User: The target is an MJ0042 family finger-like domain-containing protein from Actinomycetes: MSTTNVGADDAPWVDGNALAGPLGEIMGTDLTVAELTCAGCRATRPLAAMRVFDRAPGLVARCPGCEDVVMRVVRTAGRVLVDLRGSLVLSLPVPTA

The starting minibinder has 63 residues: SLGNILIFIENFSGFFSPSEFVEFFKEEGQIKELKEFLNDPKYSSRIPKDLVEELKKILKKLQ

In silico complex, binder last:
Amino acid sequence: MSTTNVGADDAPWVDGNALAGPLGEIMGTDLTVAELTCAGCRATRPLAAMRVFDRAPGLVARCPGCEDVVMRVVRTAGRVLVDLRGSLVLSLPVPTA
Amino acid sequence: SLGNILIFIENFSGFFSPSEFVEFFKEEGQIKELKEFLNDPKYSSRIPKDLVEELKKILKKLQ
Repeated sequence: MSTTNVGADDAPWVDGNALAGPLGEIMGTDLTVAELTCAGCRATRPLAAMRVFDRAPGLVARCPGCEDVVMRVVRTAGRVLVDLRGSLVLSLPVPTA
Repeated sequence: SLGNILIFIENFSGFFSPSEFVEFFKEEGQIKELKEFLNDPKYSSRIPKDLVEELKKILKKLQ
């Protein structure tokens, strides 16, 4: 399935499962079943449904409904930075031991 | 992808200095792509001119 952001013809995206590796290990949980409530449109959707732009040093995720940025992730020296200003709720499964 | 680079810069400007941006591209082996981005008006016109000038200045020092 080919999808491209409007106004950025050369900006391909992948589904939100691309977040599962970078964030799943840090949070200790399976992000493939996580849900996110978008601050822009207030809809709750699977994290997997977000549009992820990860072909650059940092990662940007956008709401598939309203196109607002819901999450920004970048690795710095010794930290992973996660900007959640576009998210009202991130619903995570309880980790299993 | 120059489009993904645009999205990255637009959405992380204000968090990082120009030198920190160059370091991210250096660590990922994407300095060539950053140079292409800065020299392509389709993309470089979408970010502040001051940022473009600073990024180019830093890249010139890396040579």

Where do they meet?

Reply: Binder helix 1 lies across target strands bearing F53, V60, R72 and V74, and binder helix 2 rests against the target loop around P57. Every structure here, and every gain or loss in binding, is a computational estimate rather than a measurement.

User: Call the best design so far the incumbent. Binder Q30, in helix 3, grazes target A56 and P57. Would Q30W improve on the incumbent?

Reply: No, it is a predicted setback. No reliable pose emerges, though the bulky indole may be hard to fit beside this loop.

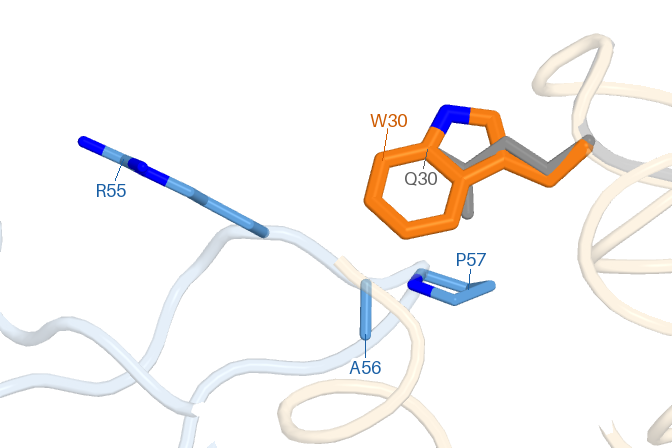
Q30W is overlaid on the earlier pose near target R55, A56 and P57, with the old side chain gray, the new one orange and target residues blue. Each close-up shows one of several predicted models, with close polar atoms joined by dashes; the discussion ignores those that don't recur across predictions.

User: Binder F25, in helix 2, rests on target P57. What does F25W do to the interaction?

Reply: It is predicted to loosen it. The placement is uncertain, but a larger ring may spoil the fit against the proline.

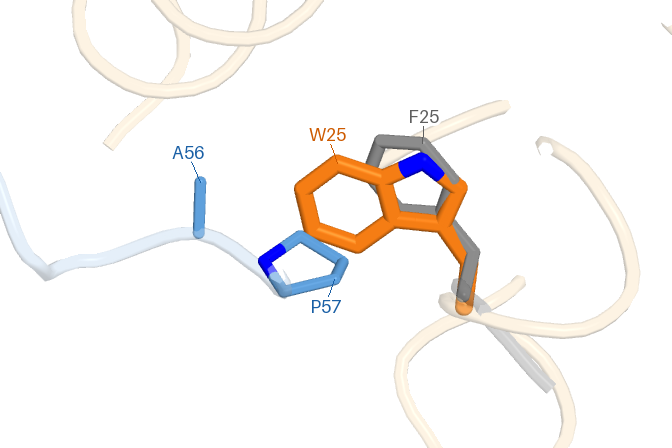
F25W is overlaid on the earlier pose near target A56 and P57.

User: True or false: Q30T, where the binder brushes target A56 and P57, changes binding very little.

Reply: False; predicted binding deteriorates, with no dependable pose. Both a larger and a smaller replacement lose, so glutamine's flexible, polar reach may matter.

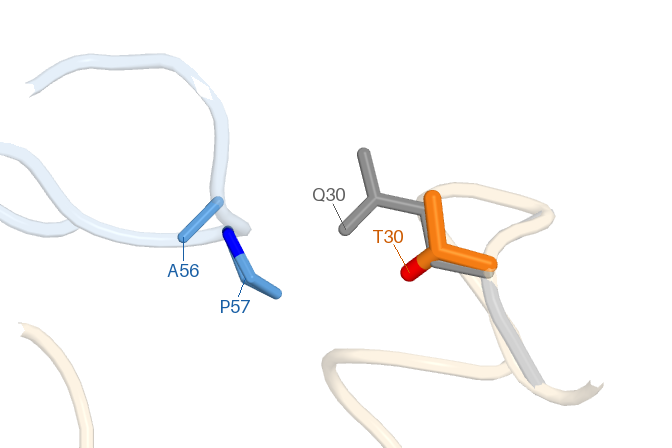
Q30T is overlaid on the earlier pose beside target A56 and P57.

User: Binder F24, in helix 2, touches target P57, V74 and T76. Does F24Y raise, lower or preserve binding?

Reply: It lowers predicted binding. The geometry is unresolved, but the added hydroxyl may be costly to bury on this largely nonpolar patch.

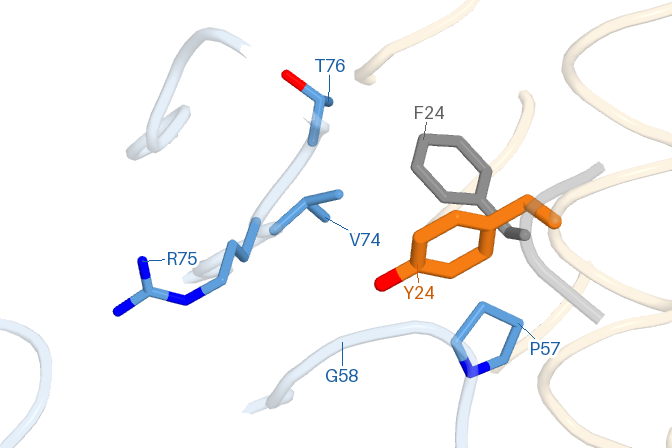
F24Y is shown with target P57, V74 and T76.

User: Binder R46, in helix 4, only just reaches target G7. Would R46F be a better choice than the incumbent?

Reply: No, the prediction is a step back. There is no trustworthy pose, and so faint an original contact does not explain the loss.

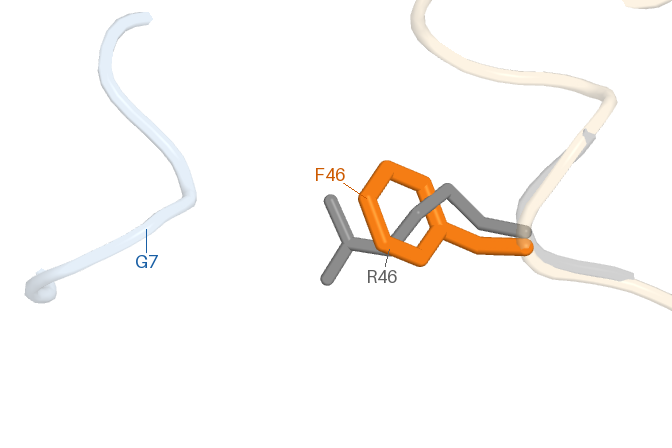
R46F is overlaid on the earlier pose near target G7.

User: What does R46T do, at that same glancing contact with target G7?

Reply: It loosens the modelled interaction, again without a clear pose. Arginine may suit this helix better than either replacement, or its charge may favor the target's nearby acidic residues.

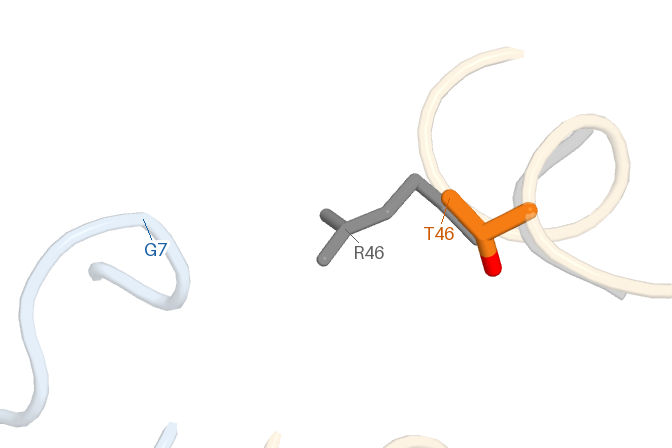
R46T is overlaid on the earlier pose near target G7.

User: Binder S1, just ahead of helix 1, sits against target P12 and R55. True or false: S1N makes little difference.

Reply: False; binding is expected to weaken. Asparagine cannot be placed reliably, but the smaller serine may tuck in more easily.

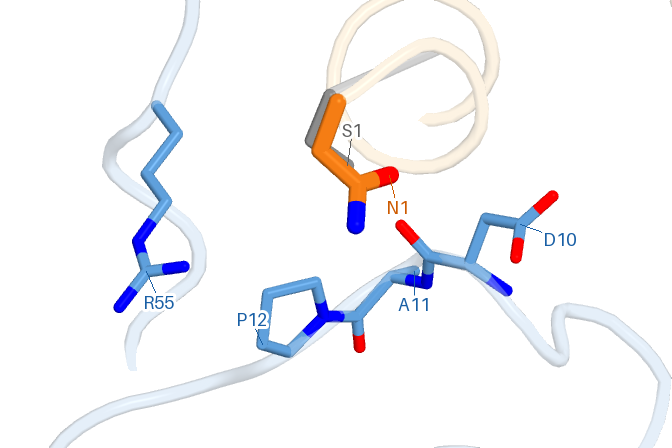
S1N is overlaid on the earlier pose near target P12 and R55.

User: In binder helix 1, G14 has no steady target contact, and F15 skims target D83 and R85. Do G14E and F15W together raise, lower or preserve binding?

Reply: They raise predicted binding, and this variant becomes the incumbent. Binder E14 forms salt bridges with target R72 and R85, and binder W15 lies against target L81 and D83, although the bridge from binder K42 to target D10 disappears. Charge pairing and a broader ring plausibly both help, but this variant cannot divide the credit.

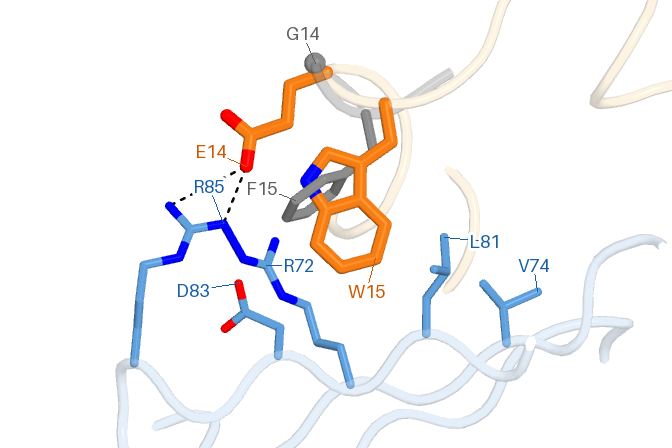
G14E and F15W are shown with target R72, L81, D83 and R85.

User: Binder I7, in helix 1, nestles against target F53 and V60. Would adopting I7Y be an improvement?

Reply: No, it is a large predicted setback. No convincing pose results; the long, polar-tipped ring probably overfills a spot suited to a compact hydrophobic group.

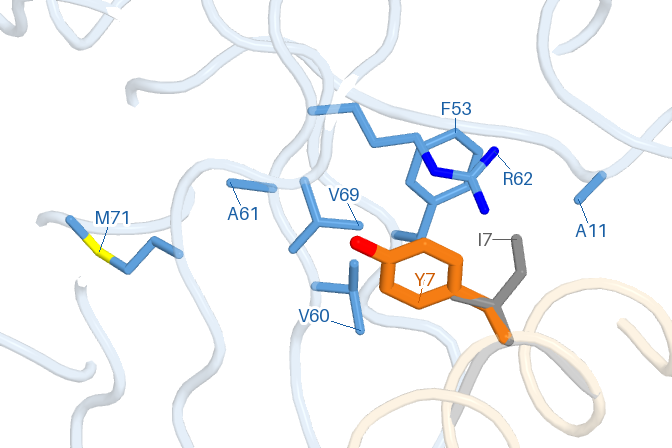
I7Y is overlaid on the earlier pose near target F53, V60 and R62.

User: Binder N11, in helix 1, touches target V60 and R72, with a backbone hydrogen bond to the latter. Binder F24 meets target P57, V74 and T76. What do N11F and F24I do together?

Reply: They greatly loosen the predicted interaction and leave the pose in doubt. Crowding by the new ring or a poor isoleucine fit could be responsible, but neither mutation is isolated.

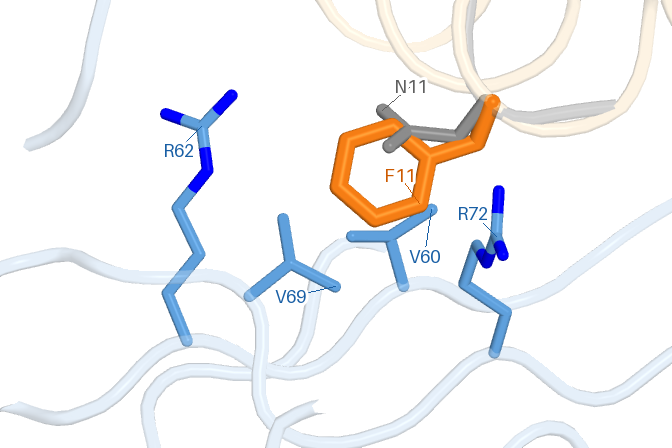
N11F is overlaid on the earlier pose near target V60 and R72.

User: Binder W15 covers target L81 and D83. True or false: W15N leaves binding much the same.

Reply: False; computed binding deteriorates sharply. The pose is uncertain, but a small amide probably cannot replace the indole's broad packing surface.

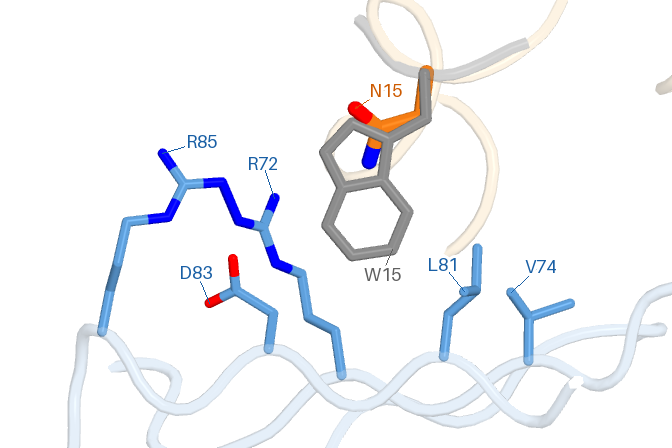
W15N is overlaid on the earlier pose near target L81 and D83.

User: In helix 1, binder N4 hydrogen-bonds to the backbone of target P12, D54 and R55 and touches target F53. Binder F12 lies on target G58, R72, V73 and V74. Does N4R with F12Y raise, lower or preserve binding?

Reply: It lowers predicted binding, and the pose shifts. Binder R4 merely brushes target R55 and P57, while binder Y12 touches target R72 and V74 and hydrogen-bonds to target D83. Binder S1 loses its contacts and binder I7 leaves target F53, though new contacts include a hydrogen bond from binder N11 to target R85. Losing asparagine's backbone bonds may let the helix slide, but the two mutations' effects are entangled.

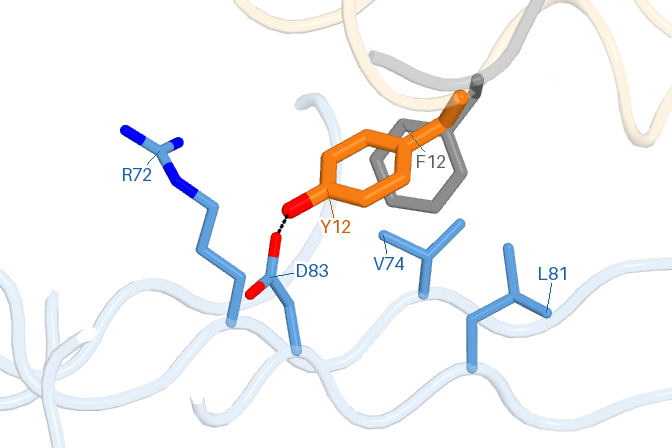
F12Y is shown with target R72, V74 and D83, with the old binder overlaid on the new pose.

User: Binder E14 pairs with target R72 and R85. Would E14V improve on the incumbent?

Reply: No, it is a major predicted setback, with no settled pose. Valine cannot form salt bridges and is less comfortable in a helix, and either could contribute.

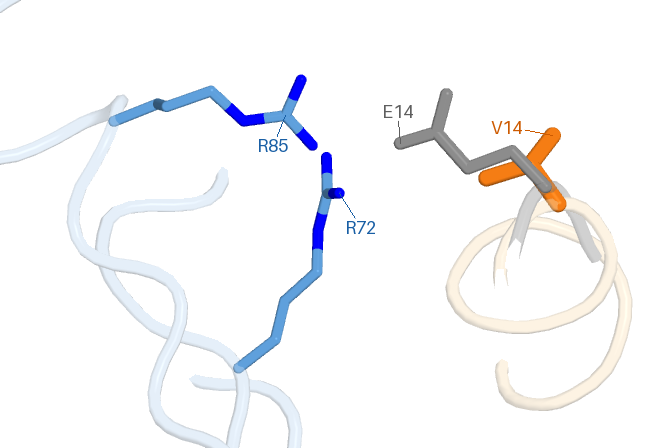
E14V is shown with target R72 and R85.

User: Binder F8, in helix 1, lies along target A56, P57 and G58. What does F8M do to the interaction?

Reply: It loosens it in the prediction. Methionine touches target F53, R55, A56, P57 and V60, and binder Y43 gains a hydrogen bond to target D10. However, binder S1 loses its contacts and binder N4 its bond to target P12. A rigid ring may seat the start of the helix better than a flexible chain.

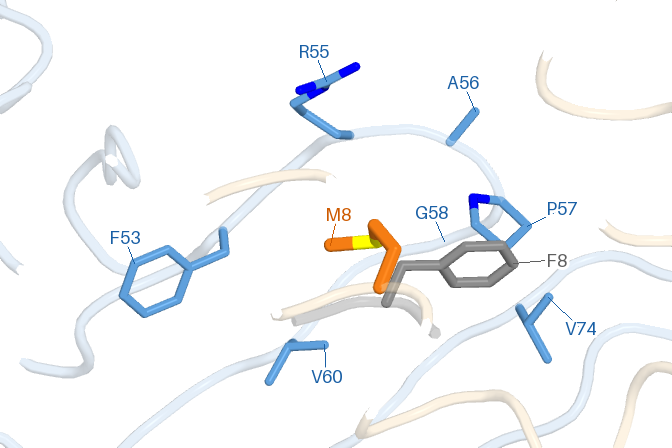
F8M is shown with target F53, A56, P57, G58 and V60.

User: Binder F16, in the loop after helix 1, contacts target V74 and T76. True or false: F16L hardly affects binding.

Reply: False; predicted binding falls steeply. No clear pose is available, but leucine may lack the reach and flat face to cover this strand.

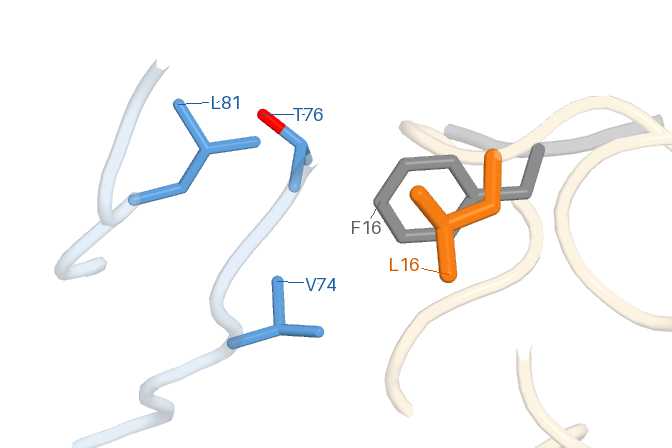
F16L is shown with target V74, T76 and L81.

User: Binder F12 spans target G58, R72, V73 and V74. Does F12V raise, lower or preserve binding?

Reply: It lowers modelled binding. Valine reaches only target V74, probably leaving much of the ring's space unfilled.

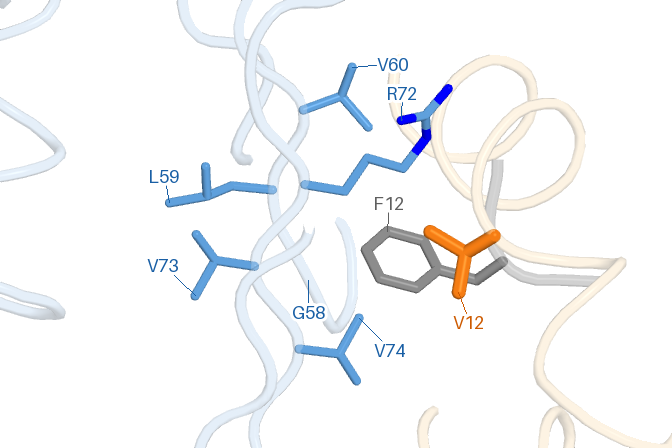
F12V is shown with target G58, R72, V73 and V74.

User: Would F12Y alone, on that same target patch, beat the incumbent?

Reply: No, the predicted setback is large, and the pose is unresolved. The hydroxyl may find neither room nor a partner here. That would fit the milder loss alongside N4R, where a shifted binder lets it reach target D83.

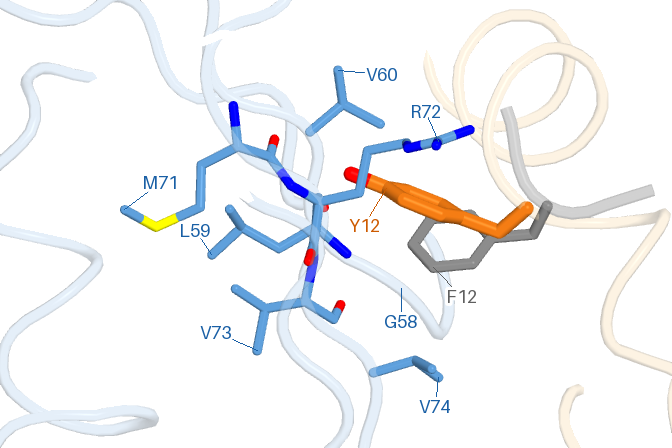
F12Y is overlaid on the earlier pose near target G58, R72, V73 and V74.

User: Binder E28, in helix 2, leans on target P57. What does E28R do to the interaction?

Reply: It is predicted to tighten it, giving a new incumbent. Arginine keeps that contact and hydrogen-bonds to the backbone of target D54 and A56. Binder Q30 gains a bond to the backbone of target R55, and binder K42 regains its bridge to target D10. The likely advantage is that arginine can donate hydrogen bonds to the loop's carbonyls, which glutamate cannot.

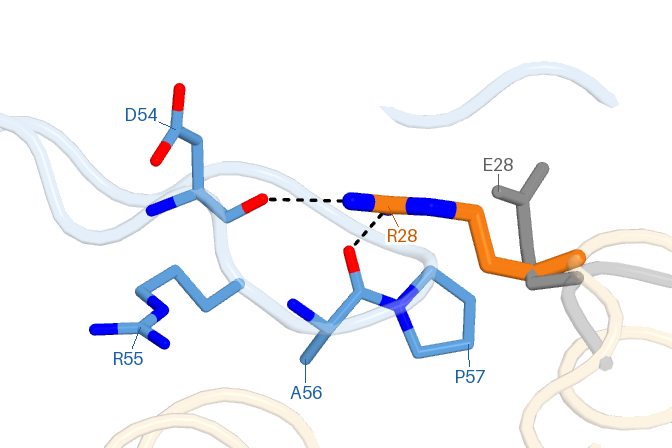
E28R is shown with target D54, R55, A56 and P57.

User: Binder F24 still meets target P57, V74 and T76. True or false: F24L changes binding very little.

Reply: False; predicted binding improves, and the mutation is kept. Leucine holds the same partners, and binder W15 now also reaches target V74. It may fit this space better than either aromatic ring. The isoleucine variant also carries N11F, so it offers no clean comparison.

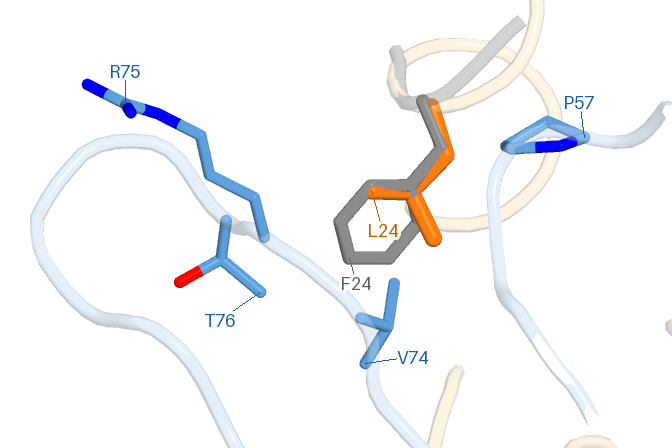
F24L is shown with target P57, V74 and T76.

User: Which design comes out best overall?

Reply: The one carrying G14E, F15W, F24L and E28R, which is predicted to bind far better than the start and has a confidently modelled interface: SLGNILIFIENFSEWFSPSEFVELFKERGQIKELKEFLNDPKYSSRIPKDLVEELKKILKKLQ

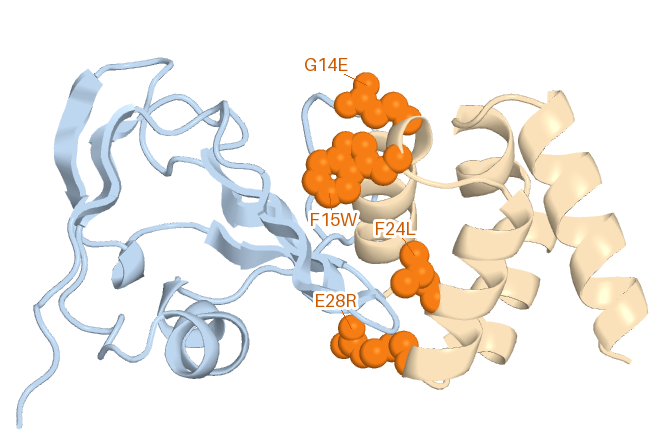
The final complex shows the target in pale blue and the binder in pale orange, with side chains that differ from the start as orange spheres.

User: What does this target want from a binder?

Reply: The predictions favor a closely fitted hydrophobic face over the target's strands and P57 loop. On the binder, that means phenylalanine at 8, 12, 16 and 25, aliphatic I7 and L24, and the broad ring of W15.

Around that face, they favor matched polar groups: an acid at binder 14 for target R72 and R85, and hydrogen-bond donors at binder N4, R28 and Q30 for the target backbone from D54 to A56. Binder S1, N11 and R46 are best retained, though the evidence or the reasons are less clear.

They disfavor tyrosine at binder 7, 12 or 24, tryptophan at 25 or 30, smaller nonaromatic side chains at 8, 12, 15 or 16, and giving up the charge at 14.